Reshaping a nanobody against a tail assembly chaperone

The starting design is a nanobody that sits side-on against its target, a tail assembly chaperone from Halobacteria, using both its CDR loops and its framework.

Target sequence: MSDDTDMTDDVDEQQTATWADVKEQENKKRQATKSFVLEYPNGLEAVFEYEMVENLGEIARRHTSERPTRTGQEPQRDMTEDDEWAFAADLFREAIVGAPDGFKPTEKEIREGLTKPVVDEMIEAISNFSTMDEETFIKFR

Starting nanobody: EVQLVESGGGLVQAGGSLRLSCVASGISISLRQMAWYRQPPGNERDWVATIFYAIPFYADSVKGRFTVSRDNAKNTLYLQMNSLEPEDTATYYCWDRELDIWGQGTLVTVSS

Predicted starting complex, target first:
């Protein structure tokens, strides 16, 4: 049967984005939020709502240091556990748009108020939401 | 016993691409600070890239060409290497900061 002749009907569907379409999709990403939910054994829930962070790399770099190993080698970048708390505070201040009443994105409040494993999971969630290649159809070629 | 095993190395022409894998066993790689290093023939190991949460850091010599990532479900760290140059020829190692353990390495040779 000769119906395998491709009669693609371009009139009914457009697959190519305009620049206006691109701007709309990018703005949706900037405005989109996600929730990180803590569920405690007593049924209490804490909800943190966050946006993407466009300057994630800059924030992270401020809390790293270069660790040269030998003359002529490229320096290693490293973040100590103390650096991680300071990084968390800056990241949460930039990303979090909703939180339990009384939450303040300061190192002291985060360190005293949340266990490290919870903070680590929150950093991971915000970091993943802020990168280009996780749950989106964005691809690099 | 905790082990890191690299694979994906090989011979490639300049301008080509390779993806290296580092499969971990005995630990979960989730949330860990891990890195790629490389040792060019006759030289010391040089830092290439670090991943910290979902946040990558790169040596200047590879920035824009290499991408580090991890897949927690597969317990695997990746290094996507694009626009390879002869100077990228080296044995590539993955490394875990907390345990200070290394894989056996995988050889990448970039011919001109």
């Amino acid at each position: 049967m000769s119906d395998d002749t491709d009669m693609t009907d371009d009139v009914d569907e457009q697959q190519t984005a305009t620049w206006a379409d691109v701007k709309e999709q990018e703005n949706k990403k900037r405005q989109a939020t996600k929730s990180f939910v803590l569920e405690y054994p007593n049924g209490l829930e804490a909800v943190f709502e966050y946006e993407m962070v466009e300057n994630l790399g800059e924030i992270a770099r401020r809390h790293t240091s270069e660790r040269p190993t030998r003359t002529g080698q490229e320096p290693q970048r490293d973040m100590t556990e103390d650096d991680e708390w300071a990084f968390a505070a800056d990241l949460f201040r930039e990303a979090i748009v909703g939180a339990p009443d009384g939450f303040k994105p300061t190192e002291k409040e985060i360190r005293e108020g949340l266990t490290k494993p919870v903070v680590d999971e929150m950093i991971e969630a915000i970091s993943n939401f802020s990168t280009m290649d996780e749950e989106t159809f964005i691809k690099f070629r | 016993e905790v082990q890191l095993v690299e694979s994906g190395g090989g011979l490639v022409q300049a301008g080509g691409s390779l993806r290296l894998s580092c499969v971990a066993s005995g630990i979960s790689i989730s949330l860990r600070q891990m890195a790629w290093y490389r040792q060019p023939p006759g030289n010391e190991r040089d830092w290439v890239a670090t991943i910290f949460y979902a946040i990558p850091f790169y040596a200047d010599s590879v920035k824009g060409r290499f991408t580090v990532s991890r897949d927690n479900a597969k317990n695997t760290l990746y290094l996507q290497m694009n626009s390879l140059e002869p100077e990228d020829t080296a044995t590539y190692y993955c490394w875990d900061r907390e345990l200070d353990i290394w894989g056996q390495g995988t050889l990448v040779t970039v011919s001109s």

Residues are numbered sequentially along each chain, not by an antibody scheme. CDR2 rests against target helices, where a nonpolar patch including Leu56, Ala60 and Phe87 is bordered by acidic side chains. The framework meets an extended stretch of the target around Gln76. All structures and outcomes here come from computation, and none has been checked in the laboratory.

What happens on changing leucine 31 to threonine, in CDR1, where the leucine leans on the target's Glu124?

Prediction: The mutant ranks better and becomes the working design. Thr31 touches the target's Asp120, Glu121 and Glu124, and the binder's Asn72 gains a hydrogen bond to Glu124. A small polar residue probably suits this acidic surface better than leucine.

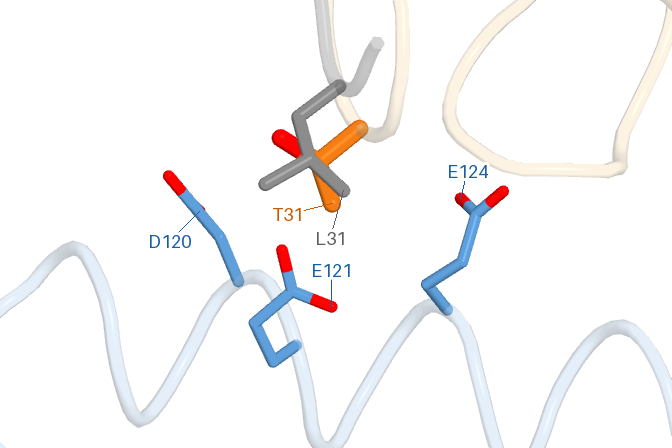
Leucine 31 to threonine, with the old side chain gray, the new one orange, and target Asp120, Glu121 and Glu124 blue. Dashes in these pictures mark polar contacts in a single prediction; the description keeps to bonds found in a majority of the models.

The binder's Gln33, in CDR1, hydrogen-bonds to the backbone of target Met79, while Arg97, in CDR3, forms a salt bridge with target Asp78. What about glutamine 33 to tyrosine plus arginine 97 to serine?

Prediction: Predicted affinity decreases, so neither is kept. Tyr33 lies against target Arg77, Ser97 makes little contact, and both polar links disappear. Either change could be responsible.

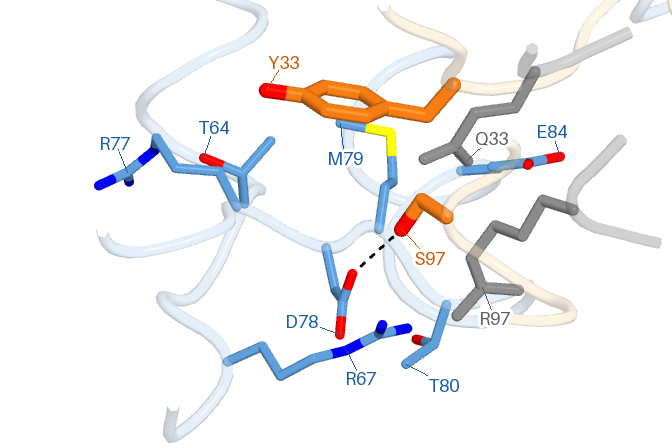
Glutamine 33 to tyrosine and arginine 97 to serine, with target Arg77, Asp78 and Met79.

Phe57, in CDR2, covers the target's Ala60, Arg61 and Thr64. How does phenylalanine 57 to leucine fare alongside glutamine 33 to asparagine, which shortens the partner of target Met79?

Prediction: This mutant ranks far worse and is dropped. Leu57 retains only target Arg61, and Asn33 loses the backbone hydrogen bond. Both side chains may be too short, though their effects cannot be separated.

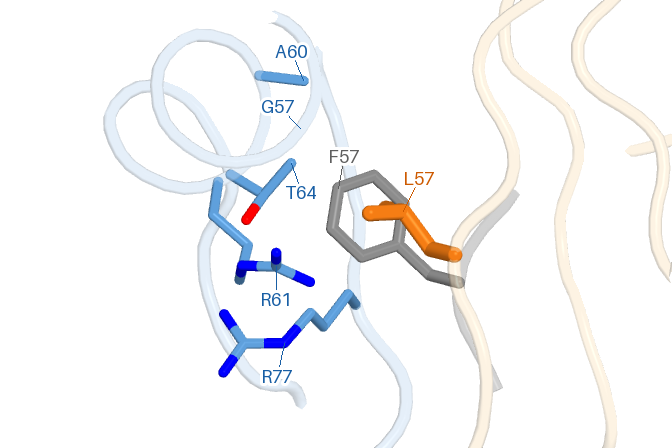
Phenylalanine 57 to leucine, with target Ala60, Arg61 and Thr64.

Ser30, in CDR1, only brushes the target's Glu121 and Glu124. What follows from serine 30 to arginine?

Prediction: The ranking is about the same, and serine stays. Arg30 forms a salt bridge with Glu121, but the cost of taking both charges out of water may cancel the gain.

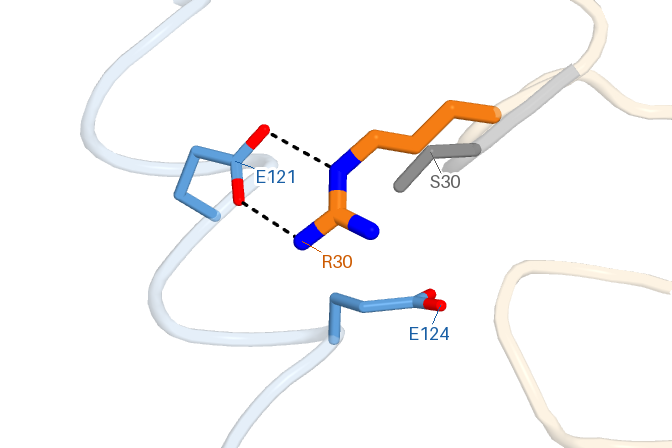
Serine 30 to arginine, with target Glu121 and Glu124.

What if the binder's ring against target Ala60, Arg61 and Thr64 becomes smaller and more polar, through phenylalanine 57 to histidine?

Prediction: By the model, binding is far less likely, so phenylalanine remains. The nanobody cannot be placed reliably, leaving no contacts to interpret. Histidine may be too polar for this site.

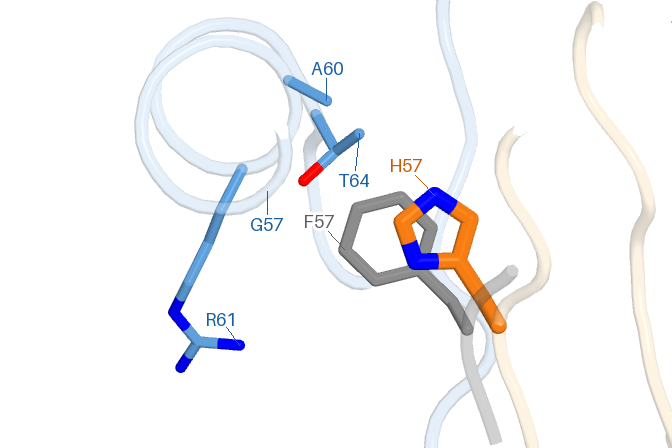
Phenylalanine 57 to histidine, with target Ala60, Arg61 and Thr64.

And what of phenylalanine 57 to glycine, which removes the binder's side chain from that same patch?

Prediction: The mutant ranks worse and is set aside. The glycine makes no lasting contact with the target, suggesting that the ring's packing matters. The contacts do not explain why glycine costs less than histidine.

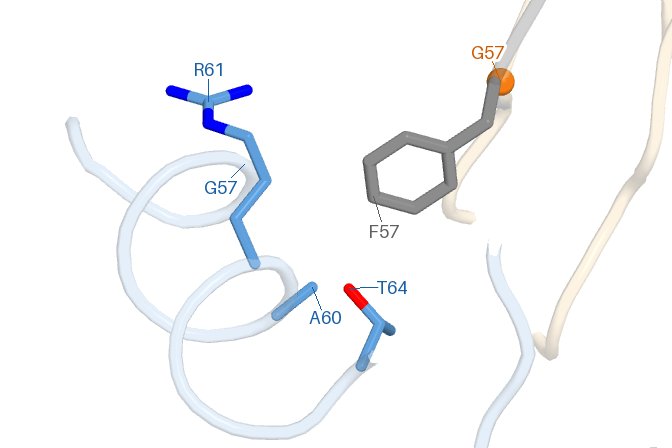
Phenylalanine 57 to glycine, with target Ala60, Arg61 and Thr64.

In CDR2, Phe52 touches target Thr64 and Met79, and Ile55 nestles among target Leu56, Ala60 and Phe87. What comes of phenylalanine 52 to leucine with isoleucine 55 to tryptophan?

Prediction: Predicted affinity decreases sharply, and the pair is discarded. No dependable arrangement of the complex emerges. Tryptophan may overfill the isoleucine's niche, but the leucine could also contribute.

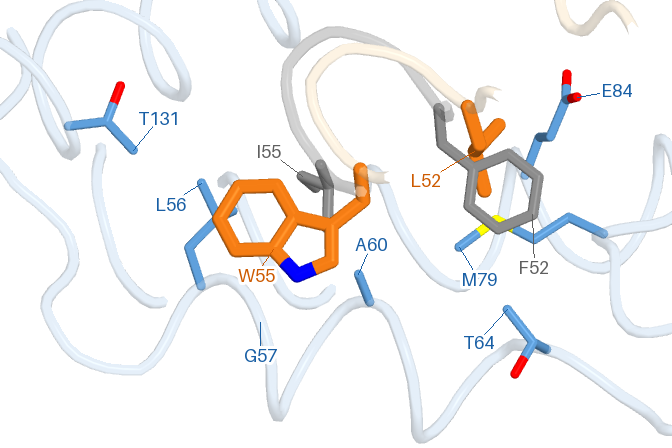
Phenylalanine 52 to leucine and isoleucine 55 to tryptophan, with target Leu56, Ala60, Thr64 and Met79.

Tyr53, in CDR2, lies against target Phe87, Ile123 and Glu124 and hydrogen-bonds to Asp120, whereas the binder's Ser30 grazes nearby glutamates. How do tyrosine 53 to aspartate and serine 30 to alanine fare together?

Prediction: They rank far worse, and the working design stands. The model finds no convincing placement. Trading a ring for a negative charge beside an acidic helix is a plausible cause, though this mutant does not isolate it.

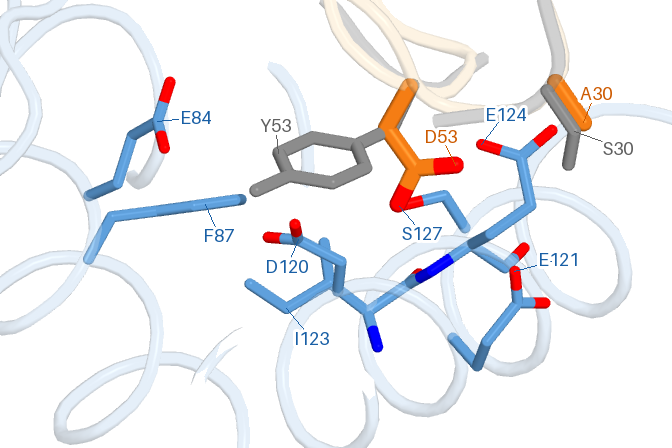
Tyrosine 53 to aspartate and serine 30 to alanine, laid onto the earlier design's pose, with target Phe87, Asp120, Ile123 and Glu124.

What does phenylalanine 52 to glutamine do, putting an amide where the binder's ring meets target Thr64 and Met79?

Prediction: Predicted affinity increases, and Gln52 joins Thr31 in the working design. It still touches Met79 and adds a hydrogen bond to target Glu84. The binder's Thr50 now bonds to target Asp78, which loses its salt bridge to the binder's Arg97. A slender hydrogen-bond donor seems to fit this border between nonpolar and acidic surface.

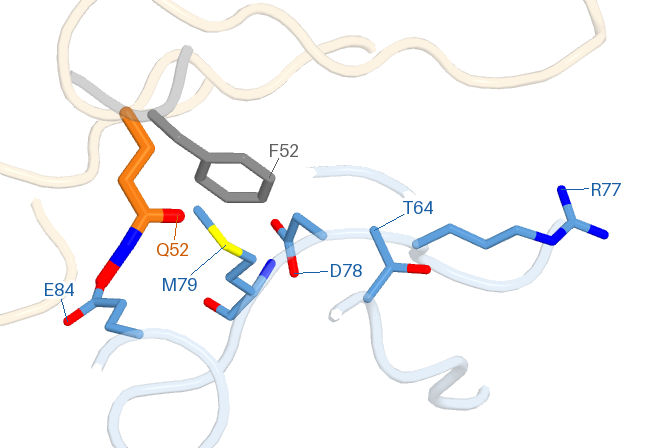
Phenylalanine 52 to glutamine, with target Thr64, Asp78, Met79 and Glu84.

The binder's Ser30 now just skims target Glu124. What is the effect of serine 30 to alanine alone?

Prediction: Predicted affinity is essentially unchanged, and serine is retained. Ala30 has no persistent target contact. This tolerance points to the aspartate as the likelier problem in the earlier pair.

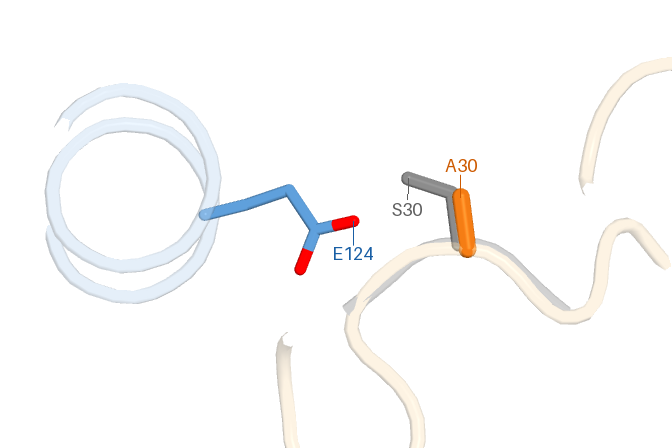
Serine 30 to alanine, with target Glu124.

In the working design, Phe57 now rests on target Thr64, Asp78 and Met79. How does phenylalanine 57 to serine compare?

Prediction: The model makes this mutant much less likely to bind, and it is not kept. Ser57 hydrogen-bonds to the backbone of target Arg77, but the binder's Gln33 and Thr50 lose their bonds to target Met79 and Asp78. New polar contacts apparently cannot make up for the ring.

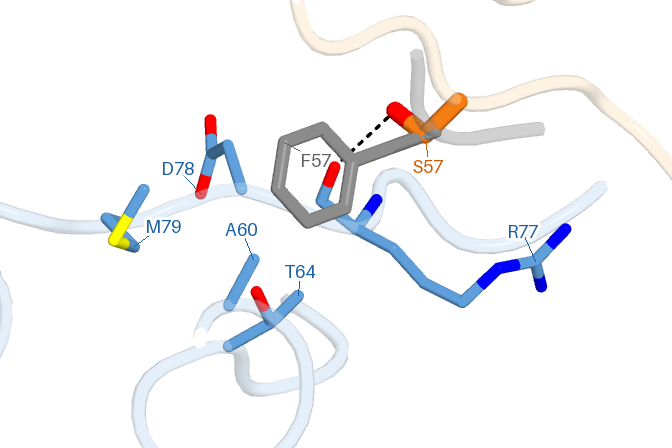
Phenylalanine 57 to serine, with target Thr64, Arg77, Asp78 and Met79.

With the binder's Gln52 touching target Met79 and bonding to Glu84, what happens on changing glutamine 52 to tryptophan?

Prediction: It ranks worse, so glutamine stays. Trp52 also bonds to Glu84 and reaches target Ala60 and Phe87, yet the binder's Thr50 loses hold of target Asp78. The bulk may buy local contact at its neighbours' expense.

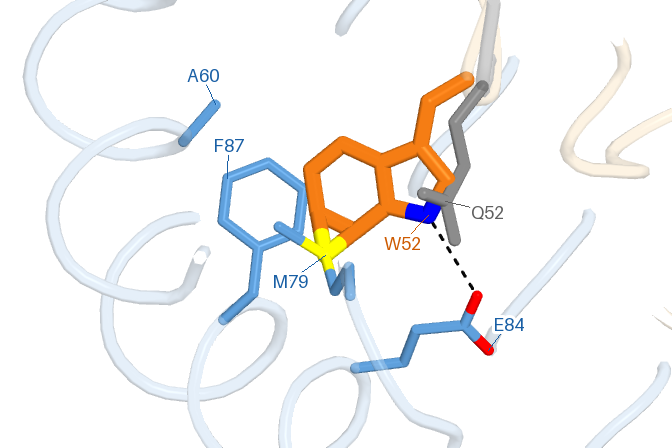
Glutamine 52 to tryptophan, with target Ala60, Met79, Glu84 and Phe87.

The binder's Gln33 still bonds to the backbone of target Met79, and Ala54, in CDR2, touches target Ser127. What about glutamine 33 to proline with alanine 54 to lysine?

Prediction: Binding becomes more likely by the model, and both changes enter the working design. Pro33 gives up the hydrogen bond and scarcely reaches target Glu84, Lys54 stays against Ser127, and the binder's Arg97 gains contact with target Glu81. These contacts do not clearly explain the gain. Proline might stiffen its loop and lysine might complement the acidic target, but neither can be credited alone.

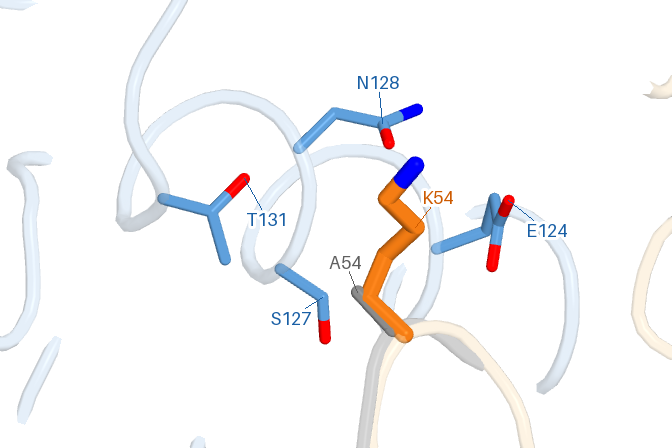
Alanine 54 to lysine, with target Glu124, Ser127, Asn128 and Thr131.

The binder's Arg97 now touches target Glu81, bonds to the Met79 backbone and forms a salt bridge with Glu84. What does arginine 97 to leucine do?

Prediction: The ranking hardly moves, and arginine remains. Leu97 makes only glancing contact with target Arg67, Gln76 and Asp78, while framework contacts rearrange. The salt bridge appears dispensable, or those shifts offset its loss.

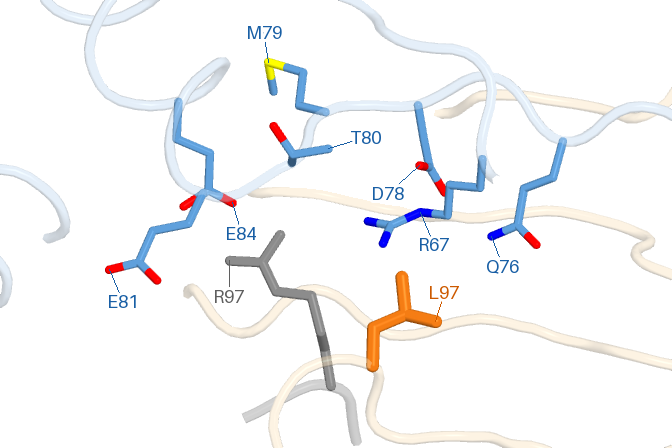
Arginine 97 to leucine, with target Asp78, Met79, Glu81 and Glu84.

The binder's Ile55 still sits among target Leu56, Ala60 and Phe87. What results from isoleucine 55 to glycine?

Prediction: Predicted affinity decreases greatly, so isoleucine is kept. The model cannot settle on a bound arrangement. Glycine probably leaves the nonpolar patch uncovered and may loosen CDR2.

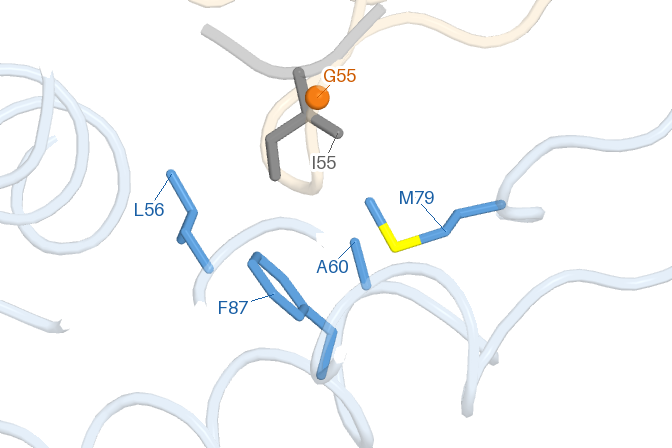
Isoleucine 55 to glycine, laid onto the earlier design's pose, with target Leu56, Ala60, Met79 and Phe87.

The best design overall combines leucine 31 to threonine, glutamine 33 to proline, phenylalanine 52 to glutamine and alanine 54 to lysine. It ranks far better than the start, and its interface is predicted with confidence.

Final nanobody: EVQLVESGGGLVQAGGSLRLSCVASGISISTRPMAWYRQPPGNERDWVATIQYKIPFYADSVKGRFTVSRDNAKNTLYLQMNSLEPEDTATYYCWDRELDIWGQGTLVTVSS

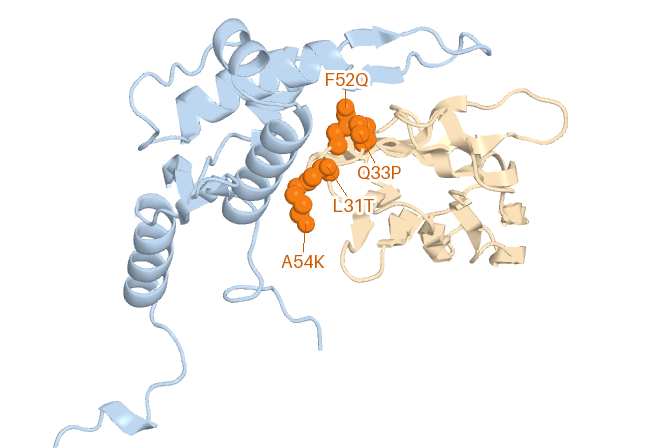
The final complex, with the target pale blue, the binder pale orange and side chains that differ from the start as orange spheres.

Against this target, the predictions favor a binder anchored by CDR2: a branched nonpolar Ile55 on target Leu56, Ala60 and Phe87, a phenyl ring at 57 against target Thr64 and Met79, and probably Tyr53, spanning target Phe87 and Asp120. Beside these anchors they favor modest polar side chains, with Thr31 facing the acidic helix and Gln52 bonding to target Glu84. Pro33 and Lys54 are favored as a pair, while binder positions 30 and 97 tolerate the single changes tried.

The predictions argue against shrinking the anchors, placing a bulky ring at binder position 52 and, less certainly, putting tryptophan at 55 or a negative charge at 53. They also caution against counting on an added salt bridge or hydrogen bond, especially when it replaces nonpolar packing.